Engineer: The target is the YodL-like protein from Bacillota, possibly a single domain of it: MRGIELKNGCIFYYGNPSGYVEDGTAIVDSMFQNEEFSQWLGNRKLTAKWTEGVFERLSKEGVLLINNEIPVPLKDCRIWQLRADISPECKFIGYEELKENFGEPDKNNYELVYEGEIETNDLESIYTKFNLNHPNGFAGHSLSMSDVVELYDDNGSEFYYVDRFGFKEVNFEQQNQIQDMDMSI

The starting minibinder is: SDEAMIDRFLEEAKAFSPEIEKLFEEMLAELREIVRKLRAGELTKREYRKQARKLLKRYLKKLSASPDFDDDSKELFAPVARFTVKVAANN

The predicted pose of the binder on its target:
């Protein structure tokens, strides 16, 4: 494959899967950053976001296999669990009960119990992996209600609260006094 | 095998200018060593991936500085880069 090509949402730099397009933005691996690539992106009116690790993730998913699907790069995973000193009333409850009685989840009340690569971005598959098995480097209890799953890459993080029947996307930021006061009771 | 694939890349590099061939030879010699360390358990997969990425970035920069690095030689770099990722994916 010669030159730089856009194929099924994936950008190839002389055959290397180098990036993908999302809403007019090109998420492109900084390893390939040069004048040729920058000009190519500019000519297509794509805003470049030069990012580490994109090549490796696209290569893991076998994005070089041609099909009709848009490639979706794998993200890394963190698992957060409530600290042992947090009130038992906050533990192992669903999202609606948490919100009604204690407010949104507060990262200050959590500790990191896993960080590593995963083979899928599918939350149900991730739940099965960490609920039924304890992979190396997993320091907490089996993945359960009240835990927070973080899927992240160089562009940011998505956070998912483990709810009674599925997941709830949450804004998992440090929150001031209200949540700390409720959680400390 | 990993050695057979690296030997195949070295053979393909013989088609290019002496400067480009030499750069591929140097890159592939370093790659062979970090692959050996990974297989021997001297590197974790995470350490290997970091070293492999650093190796690829350094040699892509060196190759790109040469006027002899043309479309054909750029096309050989692609399967070498993909091989570095596949090595860490295997058990």
């Amino acid at each position: 494959m010669r030159g730089i090509e856009l194929k099924n949402g994936c950008i190839f730099y002389y055959g290397n899967p180098s990036g993908y397009v999302e809403d007019g933005t090109a998420i492109v691996d900084s390893m390939f950053q040069n004048e040729e690539f920058s000009q190519w992106l500019g000519n297509r009116k794509l805003t470049a976001k030069w990012t580490e690790g994109v090549f490796e993730r696209l290569s893991k998913e076998g994005v070089l296999l041609i099909n009709n699907e848009i490639p979706v790069p794998l993200k890394d995973c963190r698992i957060w669990q409530l600290r042992a000193d947090i009130s038992p009333e906050c533990k192992f409850i669903g999202y609606e009960e948490l919100k009604e009685n204690f407010g949104e989840p507060d990262k200050n009340n959590y500790e990191l119990v896993y960080e590593g690569e995963i083979e899928t971005n599918d939350l149900e598959s991730i739940y099965t992996k960490f609920n039924l098995n304890h992979p190396n480097g997993f320091a907490g209890h089996s993945l359960s209600m009240s835990d927070v799953v973080e899927l992240y890459d160089d562009n940011g993080s998505e956070f998912y609260y483990v709810d009674r029947f599925g997941f709830k996307e949450v804004n998992f930021e440090q929150q001031n006094q209200i949540q700390d006061m409720d959680m400390s009771i | 095998s990993d050695e057979a694939m690296i030997d195949r890349f070295l053979e393909e590099a013989k088609a290019f200018s002496p400067e480009i061939e030499k750069l591929f030879e140097e890159m592939l010699a370093e790659l062979r060593e970090i692959v050996r360390k990974l297989r021997a358990g001297e590197l974790t997969k995470r350490e290997y991936r970091k070293q492999a990425r650093k190796l690829l970035k350094r040699y892509l920069k060196k190759l790109s500085a040469s006027p002899d690095f043309d479309d054909d030689s750029k096309e050989l770099f692609a399967p070498v880069a993909r091989f570095t990722v596949k090595v860490a994916a295997n058990n």

Analyst: All structures and binding effects here are computed predictions, with no experimental measurement behind them.

Engineer: The first round is A81V. The binder's Ala81, in helix 4, rests against the target's Phe55. What happens?

Analyst: It is predicted to be tolerated, and the starting design remains the incumbent. Valine also reaches the target's Met31 and Phe32, but salt bridges to Glu52 and Glu117 disappear elsewhere, perhaps cancelling the benefit.

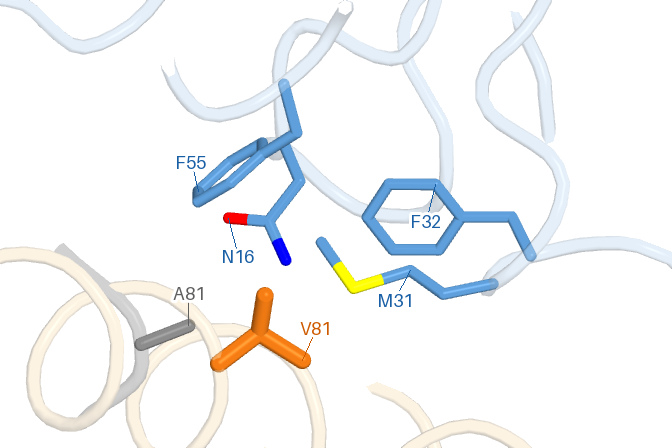
A81V beside the target's Met31, Phe32 and Phe55, with the old side chain gray, the new one orange and target residues blue. The close-ups each come from a single predicted structure, whose polar contacts are dashed; only those that persist from model to model count as bonds in the text.

Engineer: What about E75D, in helix 4, where the glutamate lies against the target's Arg2?

Analyst: That is a predicted loss. Aspartate forms a salt bridge with Arg2, but the shorter side chain probably cannot lie along the arginine as glutamate does.

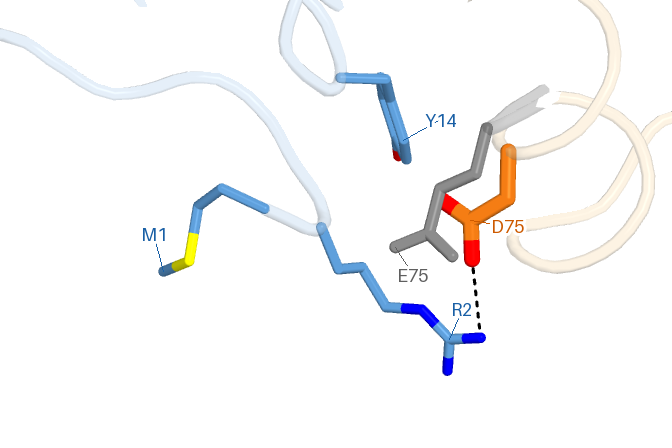
E75D with the target's Met1, Arg2 and Tyr14.

Engineer: In helix 3, the binder's Arg53 makes salt bridges with the target's Asp29, Glu52 and Glu56. How does R53N fare?

Analyst: It is expected to reduce affinity. Asparagine only grazes the target's Met31, although the binder's Arg49 picks up Glu56. This acidic patch seems to favor a long, positive side chain.

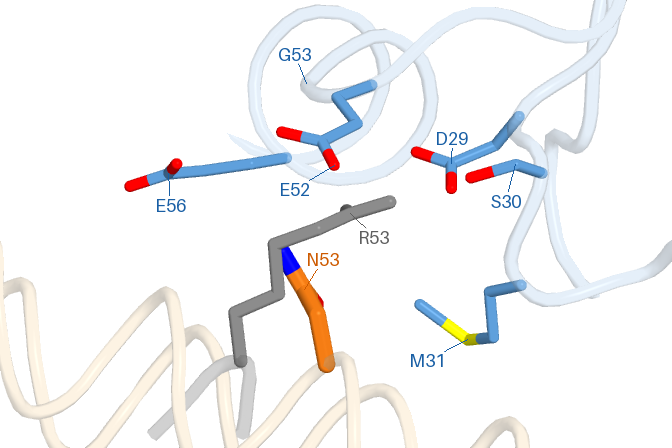
R53N near the target's Asp29, Met31, Glu52 and Glu56.

Engineer: The binder's Ala78, in helix 4, just brushes the target's Tyr14 and Asn16. And with A78L?

Analyst: The mutant is inferior by the score. Leucine contacts the target's Gly15 and Asn16, so it may be crowding a spot where the chains already run close together.

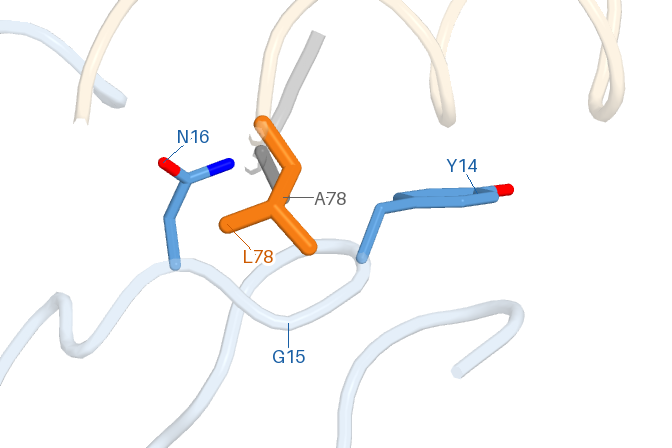
A78L beside the target's Tyr14, Gly15 and Asn16.

Engineer: D71G removes a helix 4 aspartate that pairs with the target's Arg2 and touches Tyr14. What follows?

Analyst: The prediction is essentially unchanged, so the incumbent stays. Glycine makes almost no contact with either. The binder's Asp72 also pairs with Arg2, which may make Asp71 dispensable.

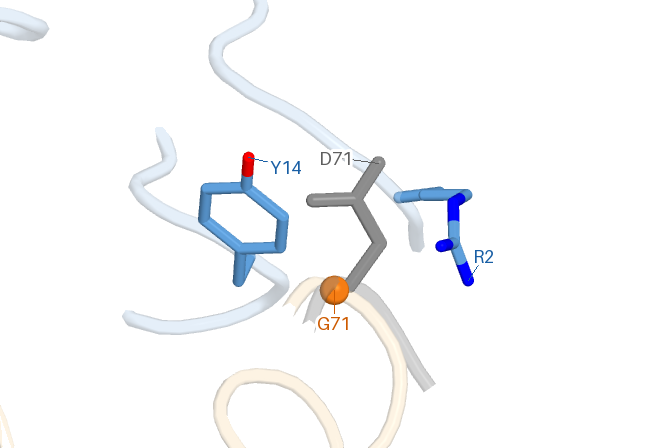
D71G with the target's Arg2 and Tyr14.

Engineer: Next is K57I, in helix 3. The lysine touches the target's Met31 and forms a salt bridge with Glu52.

Analyst: This is predicted to be tolerated, without displacing the incumbent. Isoleucine keeps the Met31 contact and gives up the salt bridge, suggesting that the charge contributes little.

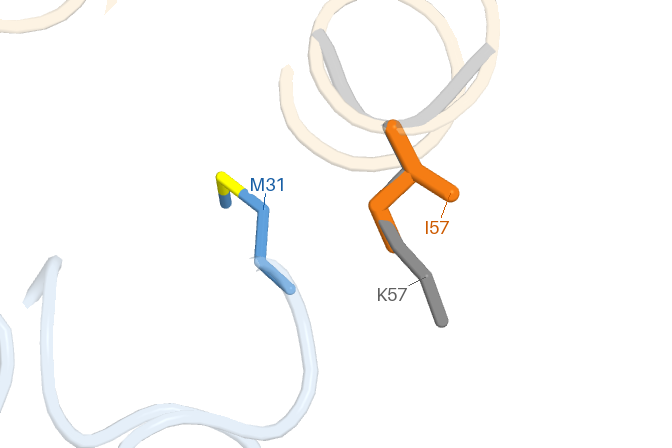
K57I beside the target's Met31, with the old binder superposed on the new pose.

Engineer: R53W puts an aromatic ring in place of the arginine that pairs with the target's Asp29, Glu52 and Glu56. What is the result?

Analyst: It is expected to hurt. Tryptophan hydrogen-bonds to Asp29 and touches Met31 and Glu52, while the binder's Lys57 loses its bridge to Glu52. As with asparagine, a neutral residue apparently cannot replace the positive charge.

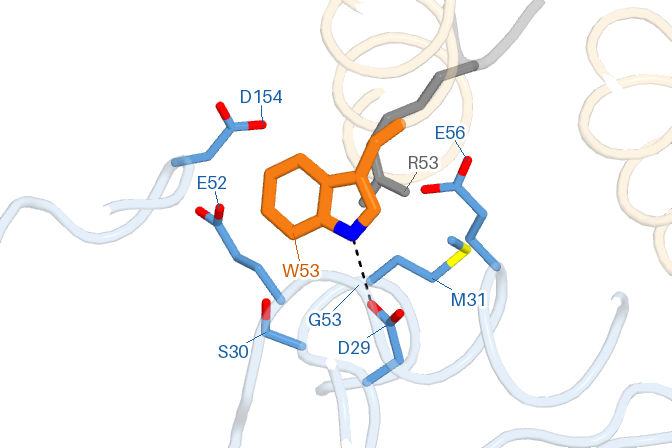
R53W among the target's Asp29, Met31, Glu52 and Glu56.

Engineer: What does A81P do to the helix 4 alanine resting on the target's Phe55?

Analyst: It brings a predicted gain and becomes the incumbent. Proline contacts the target's Asn16, Phe32 and Phe55. The binder's Ser64 and Ala78 backbone gain hydrogen bonds to Asn34 and Asn16, while Lys57 and Asp71 lose salt bridges. Valine produced those hydrogen bonds too, so the difference may lie in the compact ring's fit or in how proline reshapes the helix.

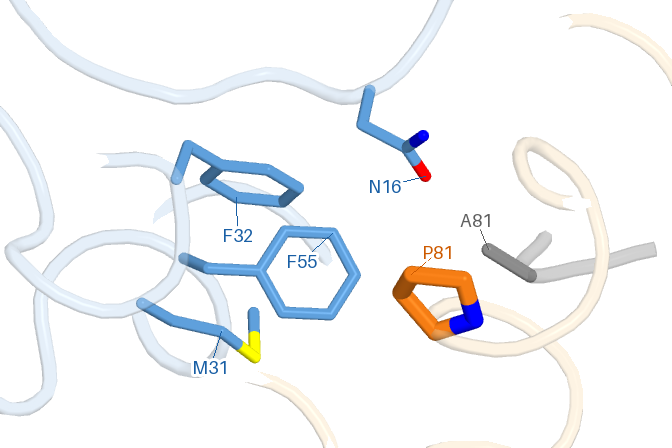
A81P with the target's Asn16, Met31, Phe32 and Phe55.

Engineer: On that background, the binder's Glu75 both lies against the target's Arg2 and forms a salt bridge with it. How about E75N?

Analyst: That is a large predicted loss. Asparagine leaves Arg2 and only skims the target's Tyr14, and the binder sits differently. Together with the aspartate result, this suggests that both length and negative charge matter.

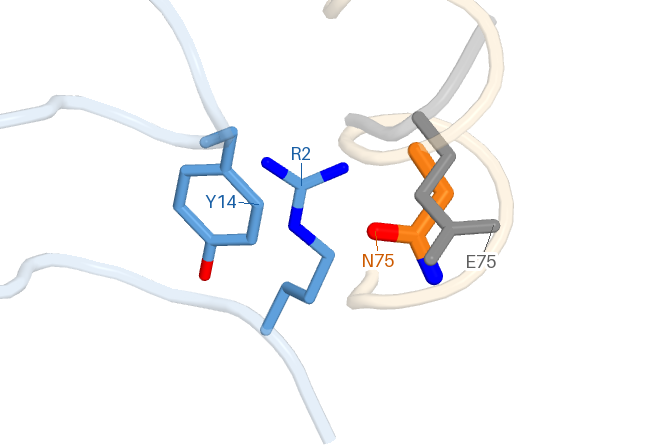
E75N with the target's Arg2 and Tyr14.

Engineer: Further along helix 4, Val85 touches the target's Phe55. What comes of V85F?

Analyst: It is expected to enhance affinity, and it joins Pro81 in the incumbent. Phenylalanine spans the target's Met31, Phe55 and Glu56, probably covering more of the nonpolar surface around the methionine and the aromatic ring than valine can.

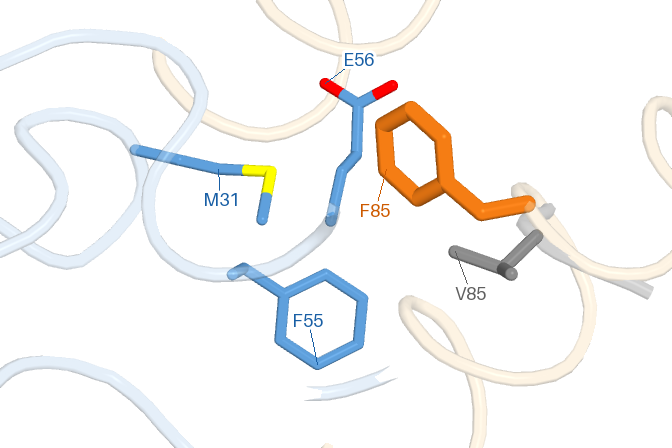
V85F beside the target's Met31, Phe55 and Glu56, with the old binder superposed on the new pose.

Engineer: The binder's Ser64, in helix 3, sits against the target's Asn34 and hydrogen-bonds to it. What about S64R?

Analyst: It is predicted to be strongly damaging. Arginine abandons Asn34 for a salt bridge with the target's Glu36, and the binder's Lys74 loses its own bridge to that residue. The new pair seems merely to replace an existing one, at the cost of a close polar fit.

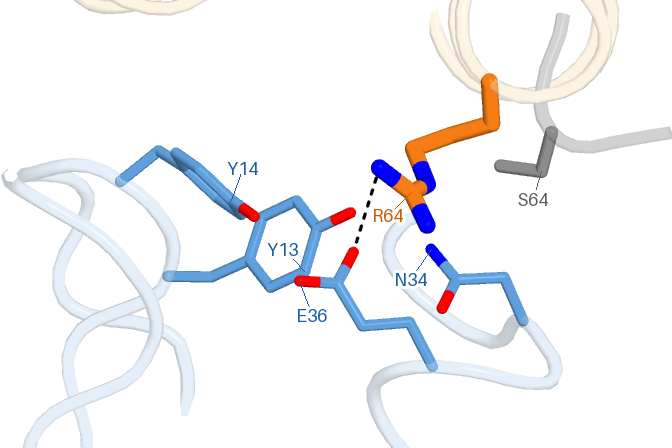
S64R near the target's Tyr13, Asn34 and Glu36.

Engineer: The binder's Ala78 now touches the target's Tyr14, and its backbone hydrogen-bonds to Asn16. How does A78L do in this setting?

Analyst: Again it is expected to hurt. Leucine keeps both interactions and adds the target's Gly15, but the binder's Pro81 loses touch with Asn16. Other contacts to Tyr14 and Arg2 appear, yet the bulk probably disturbs the local fit.

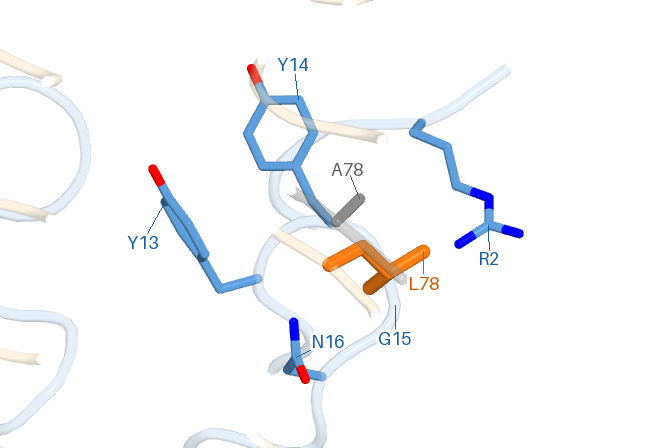
A78L with the target's Arg2, Tyr14, Gly15 and Asn16.

Engineer: K74Y replaces the helix 4 lysine that lies along the target's Tyr14 and pairs with Glu36. What is predicted?

Analyst: The mutant is far inferior by the score. Tyrosine touches the target's Tyr13 and Tyr14 and hydrogen-bonds to Glu36, but the charge pair is gone. The binder also loses Ser64's hydrogen bond to Asn34 and Glu75's bridge to Arg2, so the ring likely unsettles the surrounding polar network.

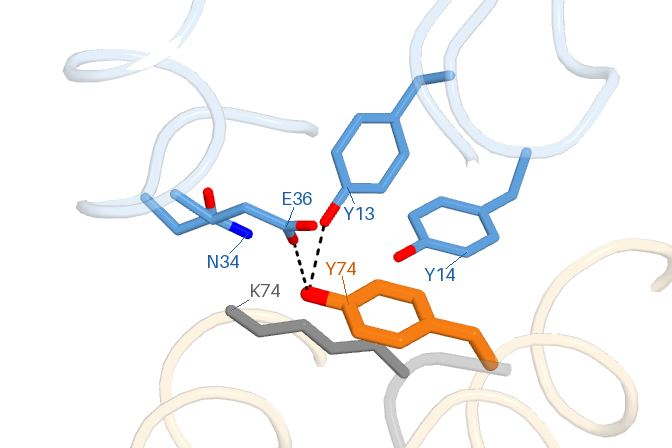
K74Y among the target's Tyr13, Tyr14, Asn34 and Glu36.

Engineer: And K57T, with the binder's lysine now touching the target's Ser30 and Met31?

Analyst: It is predicted to be neutral, and lysine stays. Threonine retains only Met31. As with isoleucine, that modest contact appears to be enough.

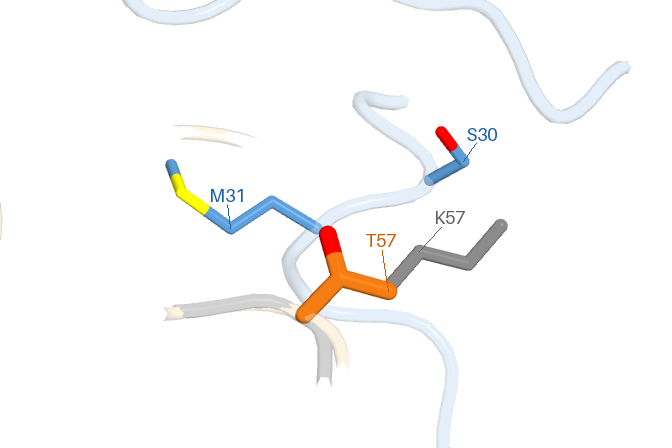
K57T beside the target's Ser30 and Met31, with the old binder superposed on the new pose.

Engineer: What about A78Y, at the alanine that touches the target's Tyr14 and bonds to Asn16 through its backbone?

Analyst: It is expected to reduce affinity. Tyrosine keeps those interactions and reaches Gly15, but the binder moves on the target and its Pro81 parts from Asn16. Like leucine, it is probably too large here.

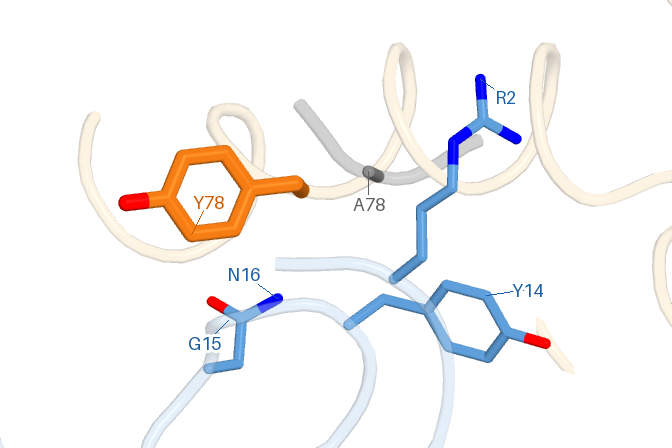
A78Y with the target's Tyr14, Gly15 and Asn16.

Engineer: S64Q puts a longer, neutral side chain where the binder's serine hydrogen-bonds to the target's Asn34. How does it compare?

Analyst: The predicted loss is large. Glutamine still touches Asn34, but hydrogen-bonds to the target's Tyr13 and Glu36 instead. Both replacements are longer and both give up the bond to Asn34, which points to a need for serine's short reach.

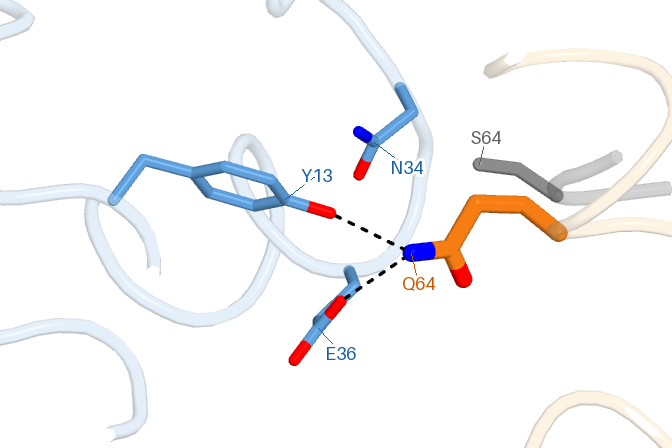
S64Q with the target's Tyr13, Asn34 and Glu36.

Engineer: The binder's Leu60, in helix 3, nestles against the target's Tyr13 and Phe32. What does L60F do?

Analyst: It is predicted to be advantageous and becomes the incumbent. Phenylalanine keeps both aromatic neighbors and extends to the target's Asn34, plausibly filling the site more completely. The binder's Asp71 and Glu75 also gain contact with Arg2, though Pro81 loses Asn16.

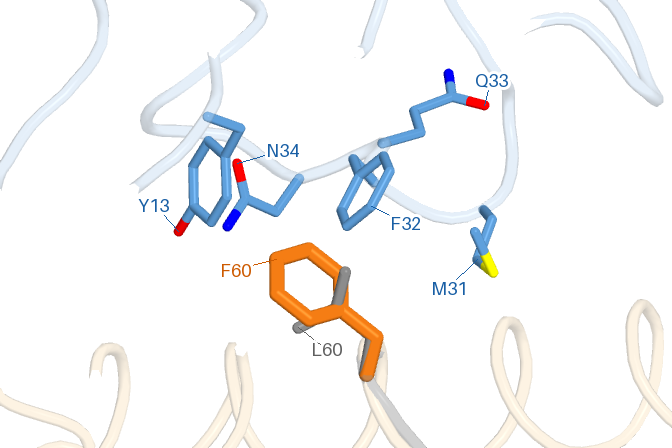
L60F among the target's Tyr13, Met31, Phe32 and Asn34.

Engineer: Which design is best overall?

Analyst: The one carrying L60F, A81P and V85F. It is far superior to the start by the score, and its interface is predicted with confidence. Its sequence is: SDEAMIDRFLEEAKAFSPEIEKLFEEMLAELREIVRKLRAGELTKREYRKQARKLLKRYFKKLSASPDFDDDSKELFAPVPRFTFKVAANN

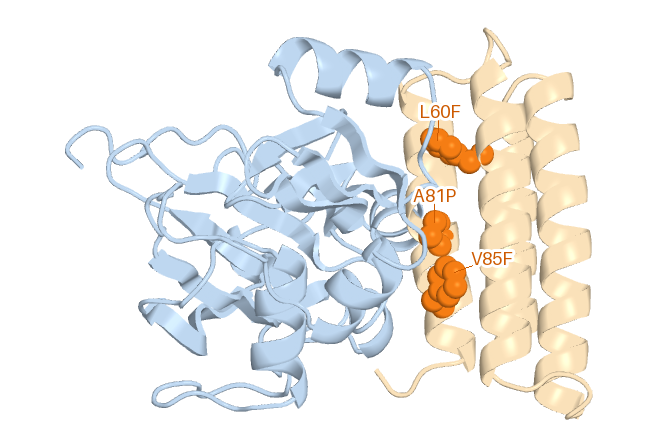
The final complex, with the target pale blue, the binder pale orange and the side chains that differ from the start as orange spheres.

Engineer: So what does this target want from a binder?

Analyst: The predictions favor a nonpolar center from helices 3 and 4: phenylalanine at 60 against the target's Tyr13 and Phe32, with proline at 81 and phenylalanine at 85 over its Met31 and Phe55.

Around that center, they favor arginine at 53 facing the acidic patch that includes Glu56, lysine at 74 for Glu36, and glutamate at 75 for Arg2. Small residues do best at 64, where serine bonds to Asn34, and at 78, where alanine lets the backbone meet Asn16. Binder positions 57 and 71 appear more forgiving.

They argue against enlarging 64 or 78, shortening 75, or neutralizing 53, 74 or 75, even when the replacement makes new contacts of its own.